# Reading the interface of a minibinder for a Holliday-junction resolvase

The starting design is a 73-residue helical minibinder that sits against a Casjensviridae Holliday-junction resolvase, mainly through its second and third helices.

Target, possibly one domain of the protein: MTWLTDWRNVINGKPPRGDILPTDKHRVEKDVEQKWCAVAKRHGWKAYKFSSPGNSSVPDRMFIRNGFVFFIEFKRPGGKATDNQLEEHKELRRKGMIVWVIDYFDKEFAEWIFE

Starting design: DAMEAQVEELVARAREAKAAGDREGIANVARSIKLVKYRLAGGLFSDDREENPEKLVQLLAQLKDAQEFLKRN

Computed backbone of the complex, before any changes:
């Protein structure tokens, strides 16, 4: 079986297959997060851990470069935002922020996003 | 819809800026393309992912083509 790195799989709601071997689908959330952060940092983005005292539902990371700011919540493959996270994401979006929920890593797509 | 119209406008601005040799216009539209790219990618990475992502794929492909067009000499 050929694993394909294809951002069209991402867009079609399918997991990326190029960077995920069968053994990798059980990897914890921090491995996905570390890969995305590494690409972003290589392209000059700040990738700060984000926390808010008294609000445990804020996204995991804040990404900043050249006046662009957005948030990413990282999940294990197949993972979903909790109900509290969903409400927090809606509030951030109402305030004009971009919030992503990511449960996999695609190198080609990440390189294009952060370039 | 509004996002589709925005992408079409950016593609047209990219063509016009490059044809005119407008360096400032090229830089401005390149930044605008990045902003719209981040917002469109949000539709793929939302808590409730787009049910029909084919239009999003098409719009993202148009933005990528416009970025490549602007990079060519």
């Amino acid at each position: 079986m050929t694993w394909l790195t294809d951002w069209r799989n991402v867009i079609n709601g399918k997991p990326p297959r190029g960077d995920i071997l069968p053994t990798d689908k059980h990897r914890v959330e921090k491995d996905v997060e570390q890969k995305w952060c590494a690409v972003a940092k290589r392209h000059g983005w700040k990738a700060y851990k984000f926390s808010s005292p008294g609000n445990s539902s804020v996204p995991d990371r804040m990404f900043i470069r050249n006046g662009f700011v957005f948030f990413i919540e990282f999940k294990r493959p197949g993972g979903k935002a909790t109900d509290n996270q969903l409400e927090e994401h809606k509030e951030l979006r109402r305030k004009g922020m971009i919030v992503w929920v990511i449960d996999y890593f695609d190198k080609e797509f990440a390189e294009w996003i952060f370039e | 819809d509004a996002m589709e119209a925005q992408v079409e406008e950016l593609v047209a601005r990219a063509r016009e800026a490059k044809a005119a040799g407008d360096r400032e216009g090229i830089a401005n539209v390149a930044r605008s393309i990045k902003l719209v790219k981040y917002r469109l990618a949000g539709g793929l990475f939302s808590d409730d992912r787009e049910e029909n992502p084919e239009k999003l794929v098409q719009l993202l492909a148009q933005l990528k083509d416009a970025q490549e067009f602007l990079k060519r000499n």

Binder helix 2 lays Y38, A41 and F45 across a hydrophobic surface around target W100, while K37 meets target W112 and I113. The following loop reaches target H89 and R93, and helix 3 rests against target W7 and W112.

All structures and binding effects here are computed, with nothing measured at the bench. Each step is compared with the incumbent, the best design so far, and its changes are carried forward only if they improve on it.

## 1. A41V

A41V, in helix 2, leaves predicted binding essentially unchanged. Valine keeps alanine's contact with target W100 and adds target F109 and I113, but binder K37 lets go of I113, perhaps cancelling the gain.

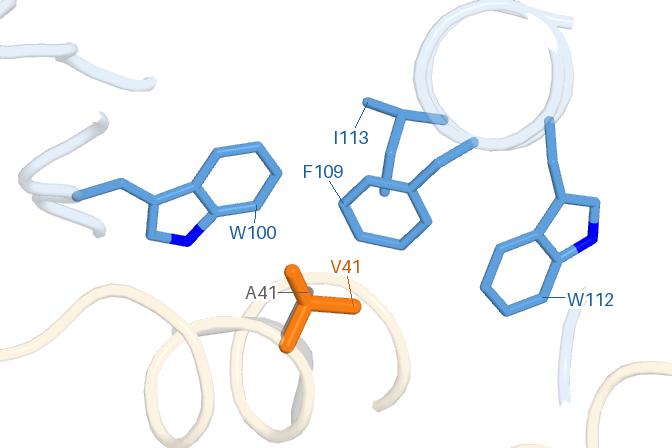
A41V beside target W100, F109 and I113, with the old side chain gray, the new one orange and target residues blue. The close-ups each come from a single predicted structure, whose polar contacts are dashed; only those that persist from model to model count as bonds in the text.

## 2. D47A

The loop change D47A is predicted to be tolerated, without benefit. Alanine still touches target L86 but gives up the hydrogen bond to H89 and the salt bridge to R93. Binder D48 pairs with R93 instead, which may compensate.

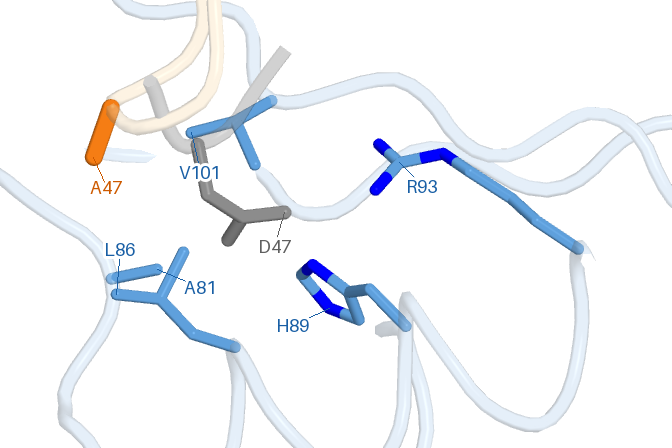
D47A with target L86, H89 and R93.

## 3. S46W

With S46W, also in the loop, predicted binding stays about the same. Tryptophan leans on target R93, which serine only grazes, but covering this flexible side chain apparently adds little.

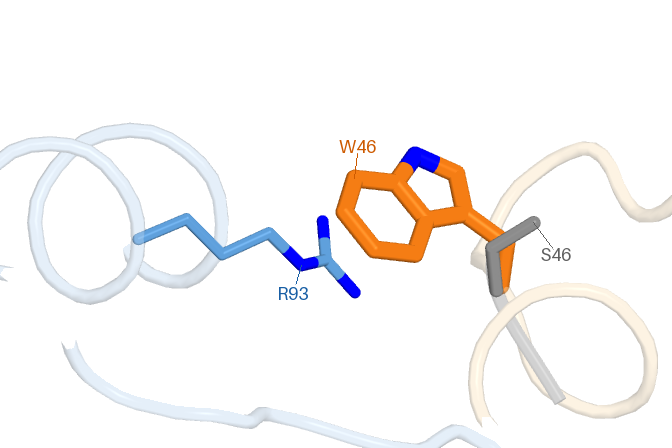
S46W next to target R93.

## 4. K37I

K37I, in helix 2, is predicted to boost binding greatly and gives a new incumbent. Lysine touches target W112 and I113 and hydrogen-bonds to their backbone, whereas isoleucine simply rests on W112. A likely explanation is that a nonpolar side chain avoids the cost of stripping water from a charge at this hydrophobic surface.

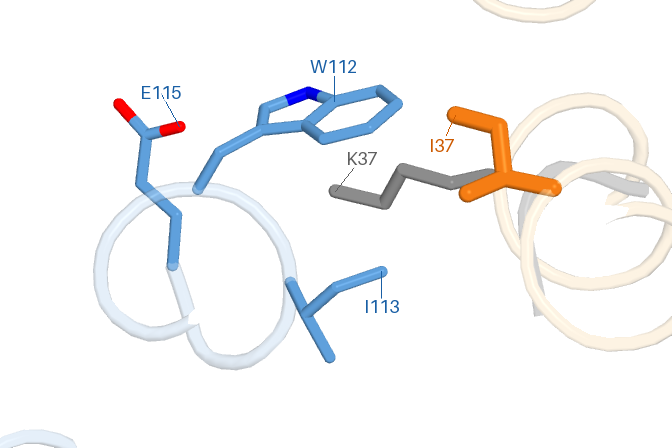
K37I with target W112, I113 and E115.

## 5. D47V

D47V is predicted to impair binding. The loop aspartate now only brushes target A81 and L86, while valine contacts target V101 and D103 in a shifted pose. It takes over the backbone hydrogen bond to V101 from binder F45, which also leaves target W100, plausibly a poor trade.

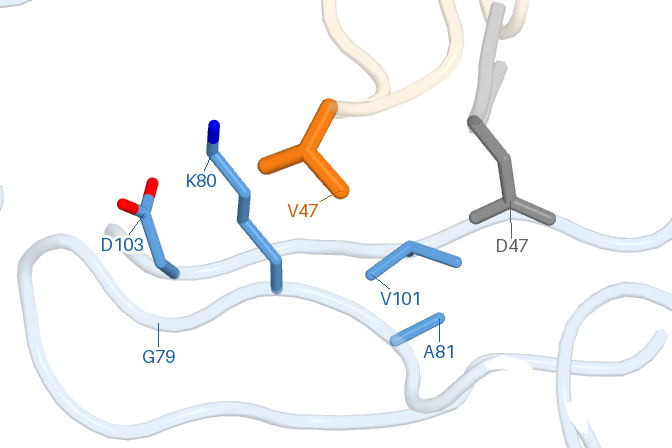
D47V near target A81, V101 and D103, with the old binder overlaid on the new pose.

## 6. K34Y

Predicted binding is reduced by K34Y in helix 2. Despite the nearby positive charge of target R65, lysine contacts target F68 and hydrogen-bonds to the E115 backbone. Tyrosine merely skims R65, the pose moves, and binder R31 loses its hold on target N66 and F68.

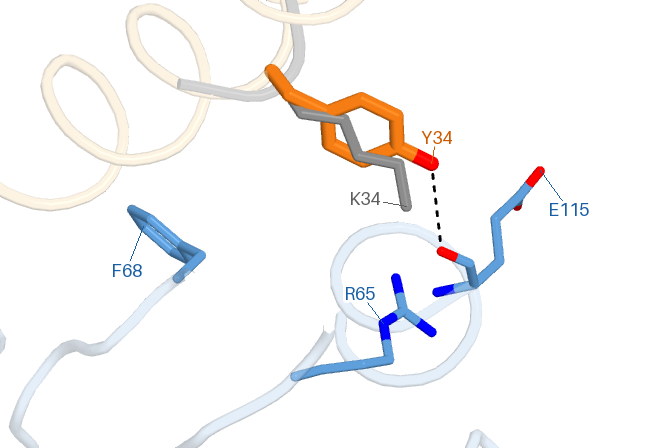
K34Y among target R65, F68 and E115.

## 7. R39F

R39F, further along helix 2, is predicted to weaken binding. Arginine lies against target I98, which phenylalanine hardly reaches, and binder R31 and K34 both leave target F68. The rigid ring may be unable to follow the path of the long, flexible arginine.

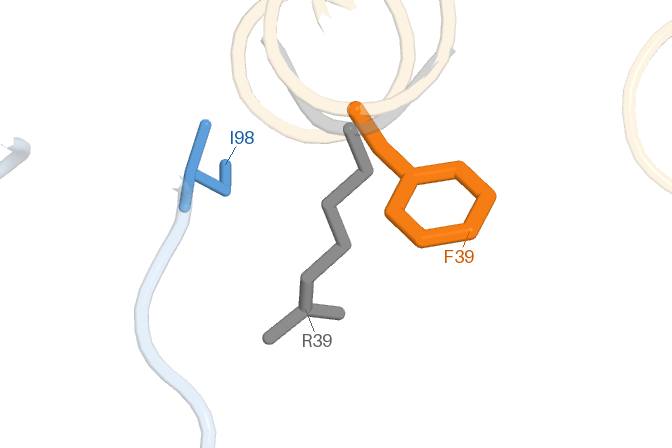
R39F beside target I98.

## 8. R31S

R31S is predicted to diminish binding. From helix 2, arginine hydrogen-bonds to the backbone of target N66 and touches target F68. Serine, presumably too short, makes no lasting contact.

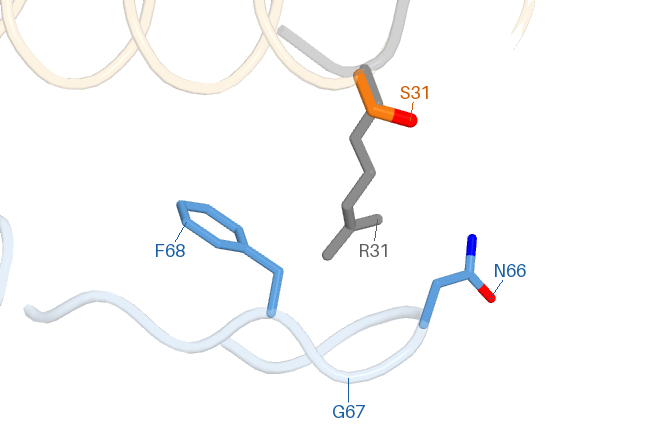
R31S with target N66, G67 and F68.

## 9. K64T

K64T, in helix 3, is predicted to strengthen binding and joins K37I in the incumbent. Threonine retains lysine's contacts with target W3 and W112 and adds a hydrogen bond to target W7. The binder resettles, bringing its K34 onto target W112 and I113 and away from target R65, so relief of charge repulsion may also contribute.

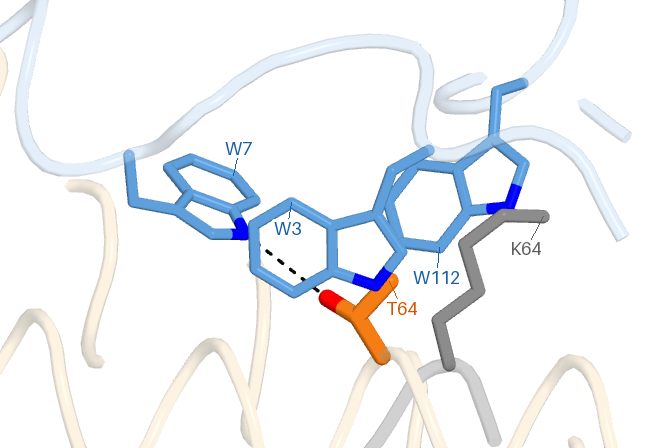
K64T among target W3, W7 and W112.

## 10. I37K and Y38I

Together, I37K and Y38I in helix 2 are predicted to be severely damaging. The pose shifts as lysine trades contact with target W7 for hydrogen bonds to target I11 and N12. At binder position 38, isoleucine gains target F70, I98 and W112 but loses tyrosine's contacts with W45, F68 and W100. This step alone cannot divide the blame.

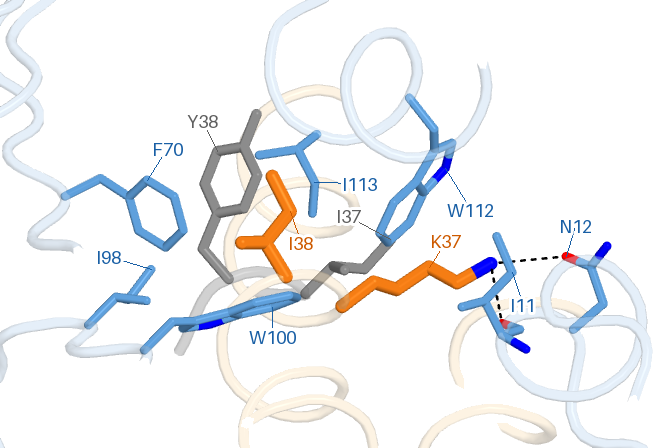
I37K and Y38I with target I11, N12, F70, I98 and W112.

## 11. L35G and A61Q

Combining L35G in helix 2 with A61Q in helix 3 makes little difference to predicted binding. Glycine nearly abandons leucine's contact with target F68, while glutamine, reaching further than alanine, hydrogen-bonds to the backbone of target T5 and W7. The effects may cancel, or both may be small.

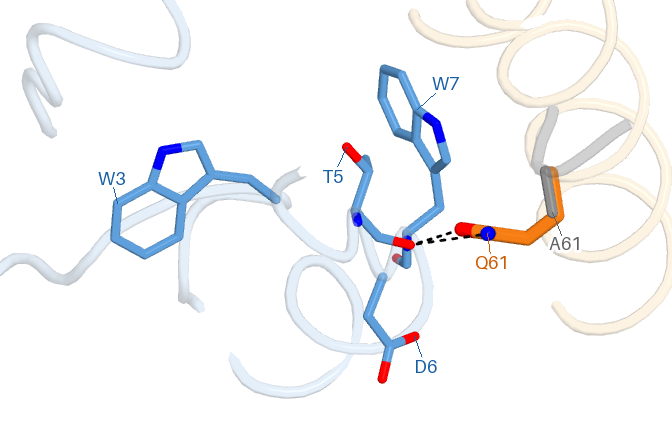
A61Q near target W3, T5 and W7.

## 12. A41V

On the present incumbent, A41V is predicted to impair binding sharply. Alanine now nestles against target W7 and W100. Valine exchanges W7 for target W112, and binder I37 loses W7 too. The same change is neutral in step 1, which suggests that the resettled interface has less room here.

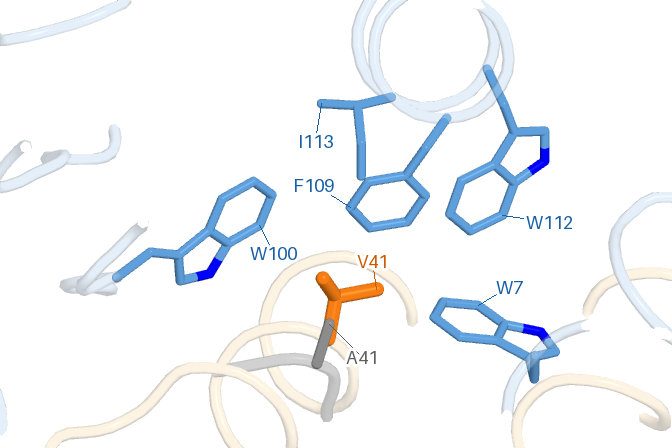
A41V among target W7, W100 and W112.

## 13. I37K

The reversion I37K, on its own, is predicted to weaken binding greatly. Lysine gains a salt bridge with target E115 and a hydrogen bond to the W112 backbone, yet loses isoleucine's contact with target W7 as the pose moves. As in step 4, nonpolar packing seems worth more here than polar bonds.

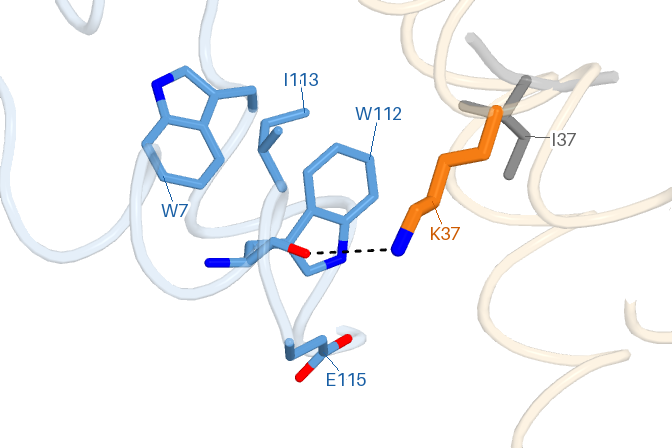
I37K with target W7, W112 and E115.

## 14. K34A and F45Y

Predicted binding is much reduced by K34A with F45Y, both in helix 2. Alanine forfeits lysine's grip on target W112 and I113. In a shifted pose, tyrosine leaves phenylalanine's seat at target W100, V101 and I102 and hydrogen-bonds to target W7 and the I20 backbone. Either loss could be responsible.

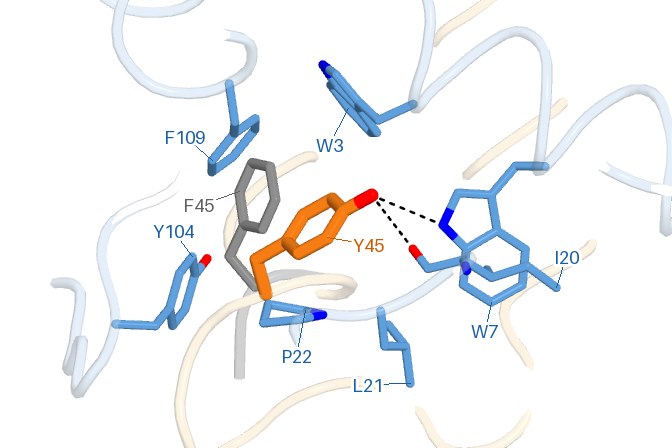
F45Y near target W3, W7, I20 and P22, with the old binder overlaid on the new pose.

## 15. Y38I and F45Q

Y38I with F45Q is predicted to improve binding, and both helix 2 changes enter the incumbent. Isoleucine loses target W45 but keeps F68, W100 and I113, and adds the similarly hydrophobic F70 and I98. Glutamine leaves phenylalanine's largely aromatic neighbours, hydrogen-bonding to target N12 and the backbone of I11 and V101. Neither change is tested alone, so the credit belongs to the pair.

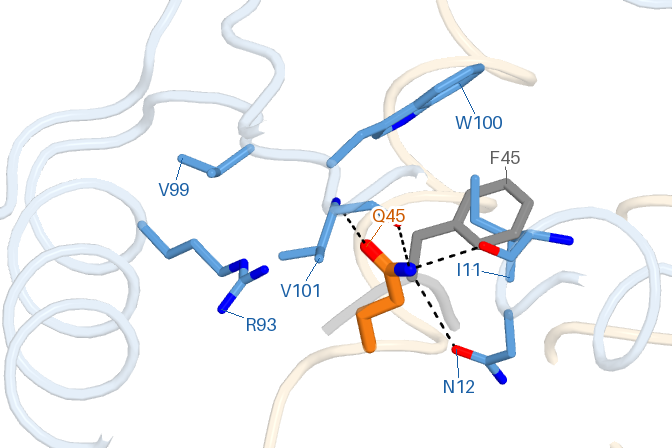
F45Q near target I11, N12 and V101, with the old binder overlaid on the new pose.

## 16. Q45I

Q45I is predicted to diminish binding. Isoleucine settles against target V10, W100 and I102 and has a backbone bond to V101, but lacks glutamine's hydrogen bonds to I11 and N12. The pose shifts, and binder L44 leaves target W7 and R8. Glutamine's polar links may help hold the end of helix 2 in place.

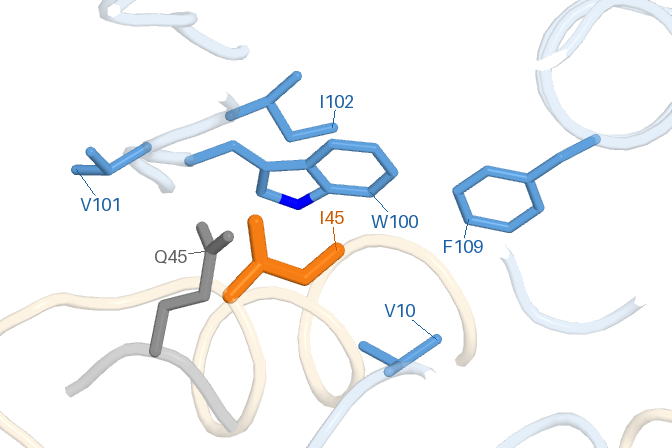
Q45I near target V10, W100 and I102, with the old binder overlaid on the new pose.

## 17. L60E

L60E, in helix 3, is predicted to be highly damaging. Leucine rests on target W7, and burying a carboxylate against that ring is probably costly. The variant cannot be placed reliably on the target, so no new contacts confirm this reading.

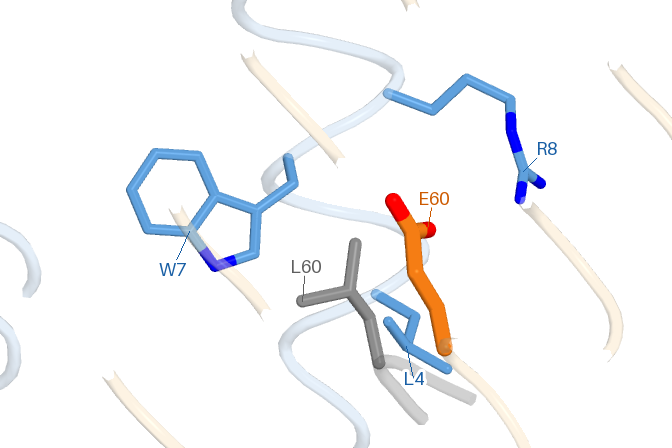
L60E with target L4, W7 and R8.

## 18. R31K and L35D

R31K with L35D, both in helix 2, is predicted to weaken binding. Lysine, like arginine, only brushes the target. Aspartate keeps leucine's contact with target F68 and adds a salt bridge to R65, but binder I38 loses target I98 and binder Q45 loses its bond to target N12. These indirect losses may outweigh the new charge pair.

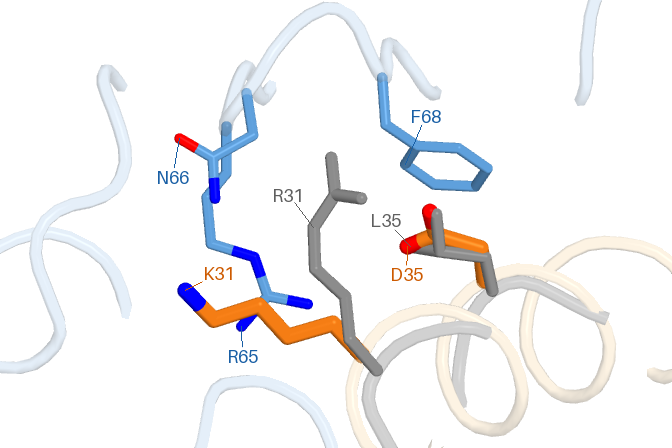
R31K and L35D with target R65, N66 and F68.

## What this target wants from a binder

The best design is the incumbent from step 15, carrying K37I, Y38I, F45Q and K64T. It is predicted to bind far better than the start, with a confidently modelled interface.

Final design: DAMEAQVEELVARAREAKAAGDREGIANVARSIKLVIIRLAGGLQSDDREENPEKLVQLLAQLTDAQEFLKRN

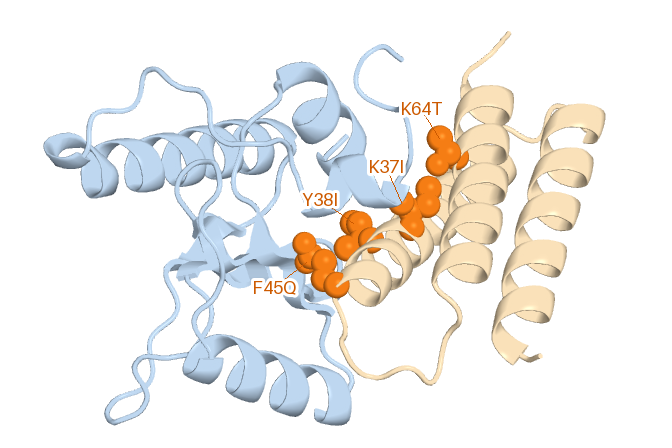
The final complex, with the target pale blue, the binder pale orange and side chains that differ from the start as orange spheres.

The predictions favor a nonpolar core on the binder: I37 against target W7 and W112, L60 against W7, a small A41 beside W7 and W100, and I38 in the patch around target F68, F70 and W100.

Around that core they favor neutral hydrogen-bonding side chains, namely T64 toward target W7 and, in company with I38, Q45 toward target I11, N12 and V101. Binder K34 and R39 fare better than aromatic replacements, while the loop changes tried bring no gain.

They disfavor lysine at binder position 37, glutamate at 60, isoleucine in place of Q45, valine at 47 and, once it sits against target W7, extra bulk at 41. A new salt bridge or hydrogen bond does not by itself improve predicted binding, so each needs weighing against the packing it disturbs.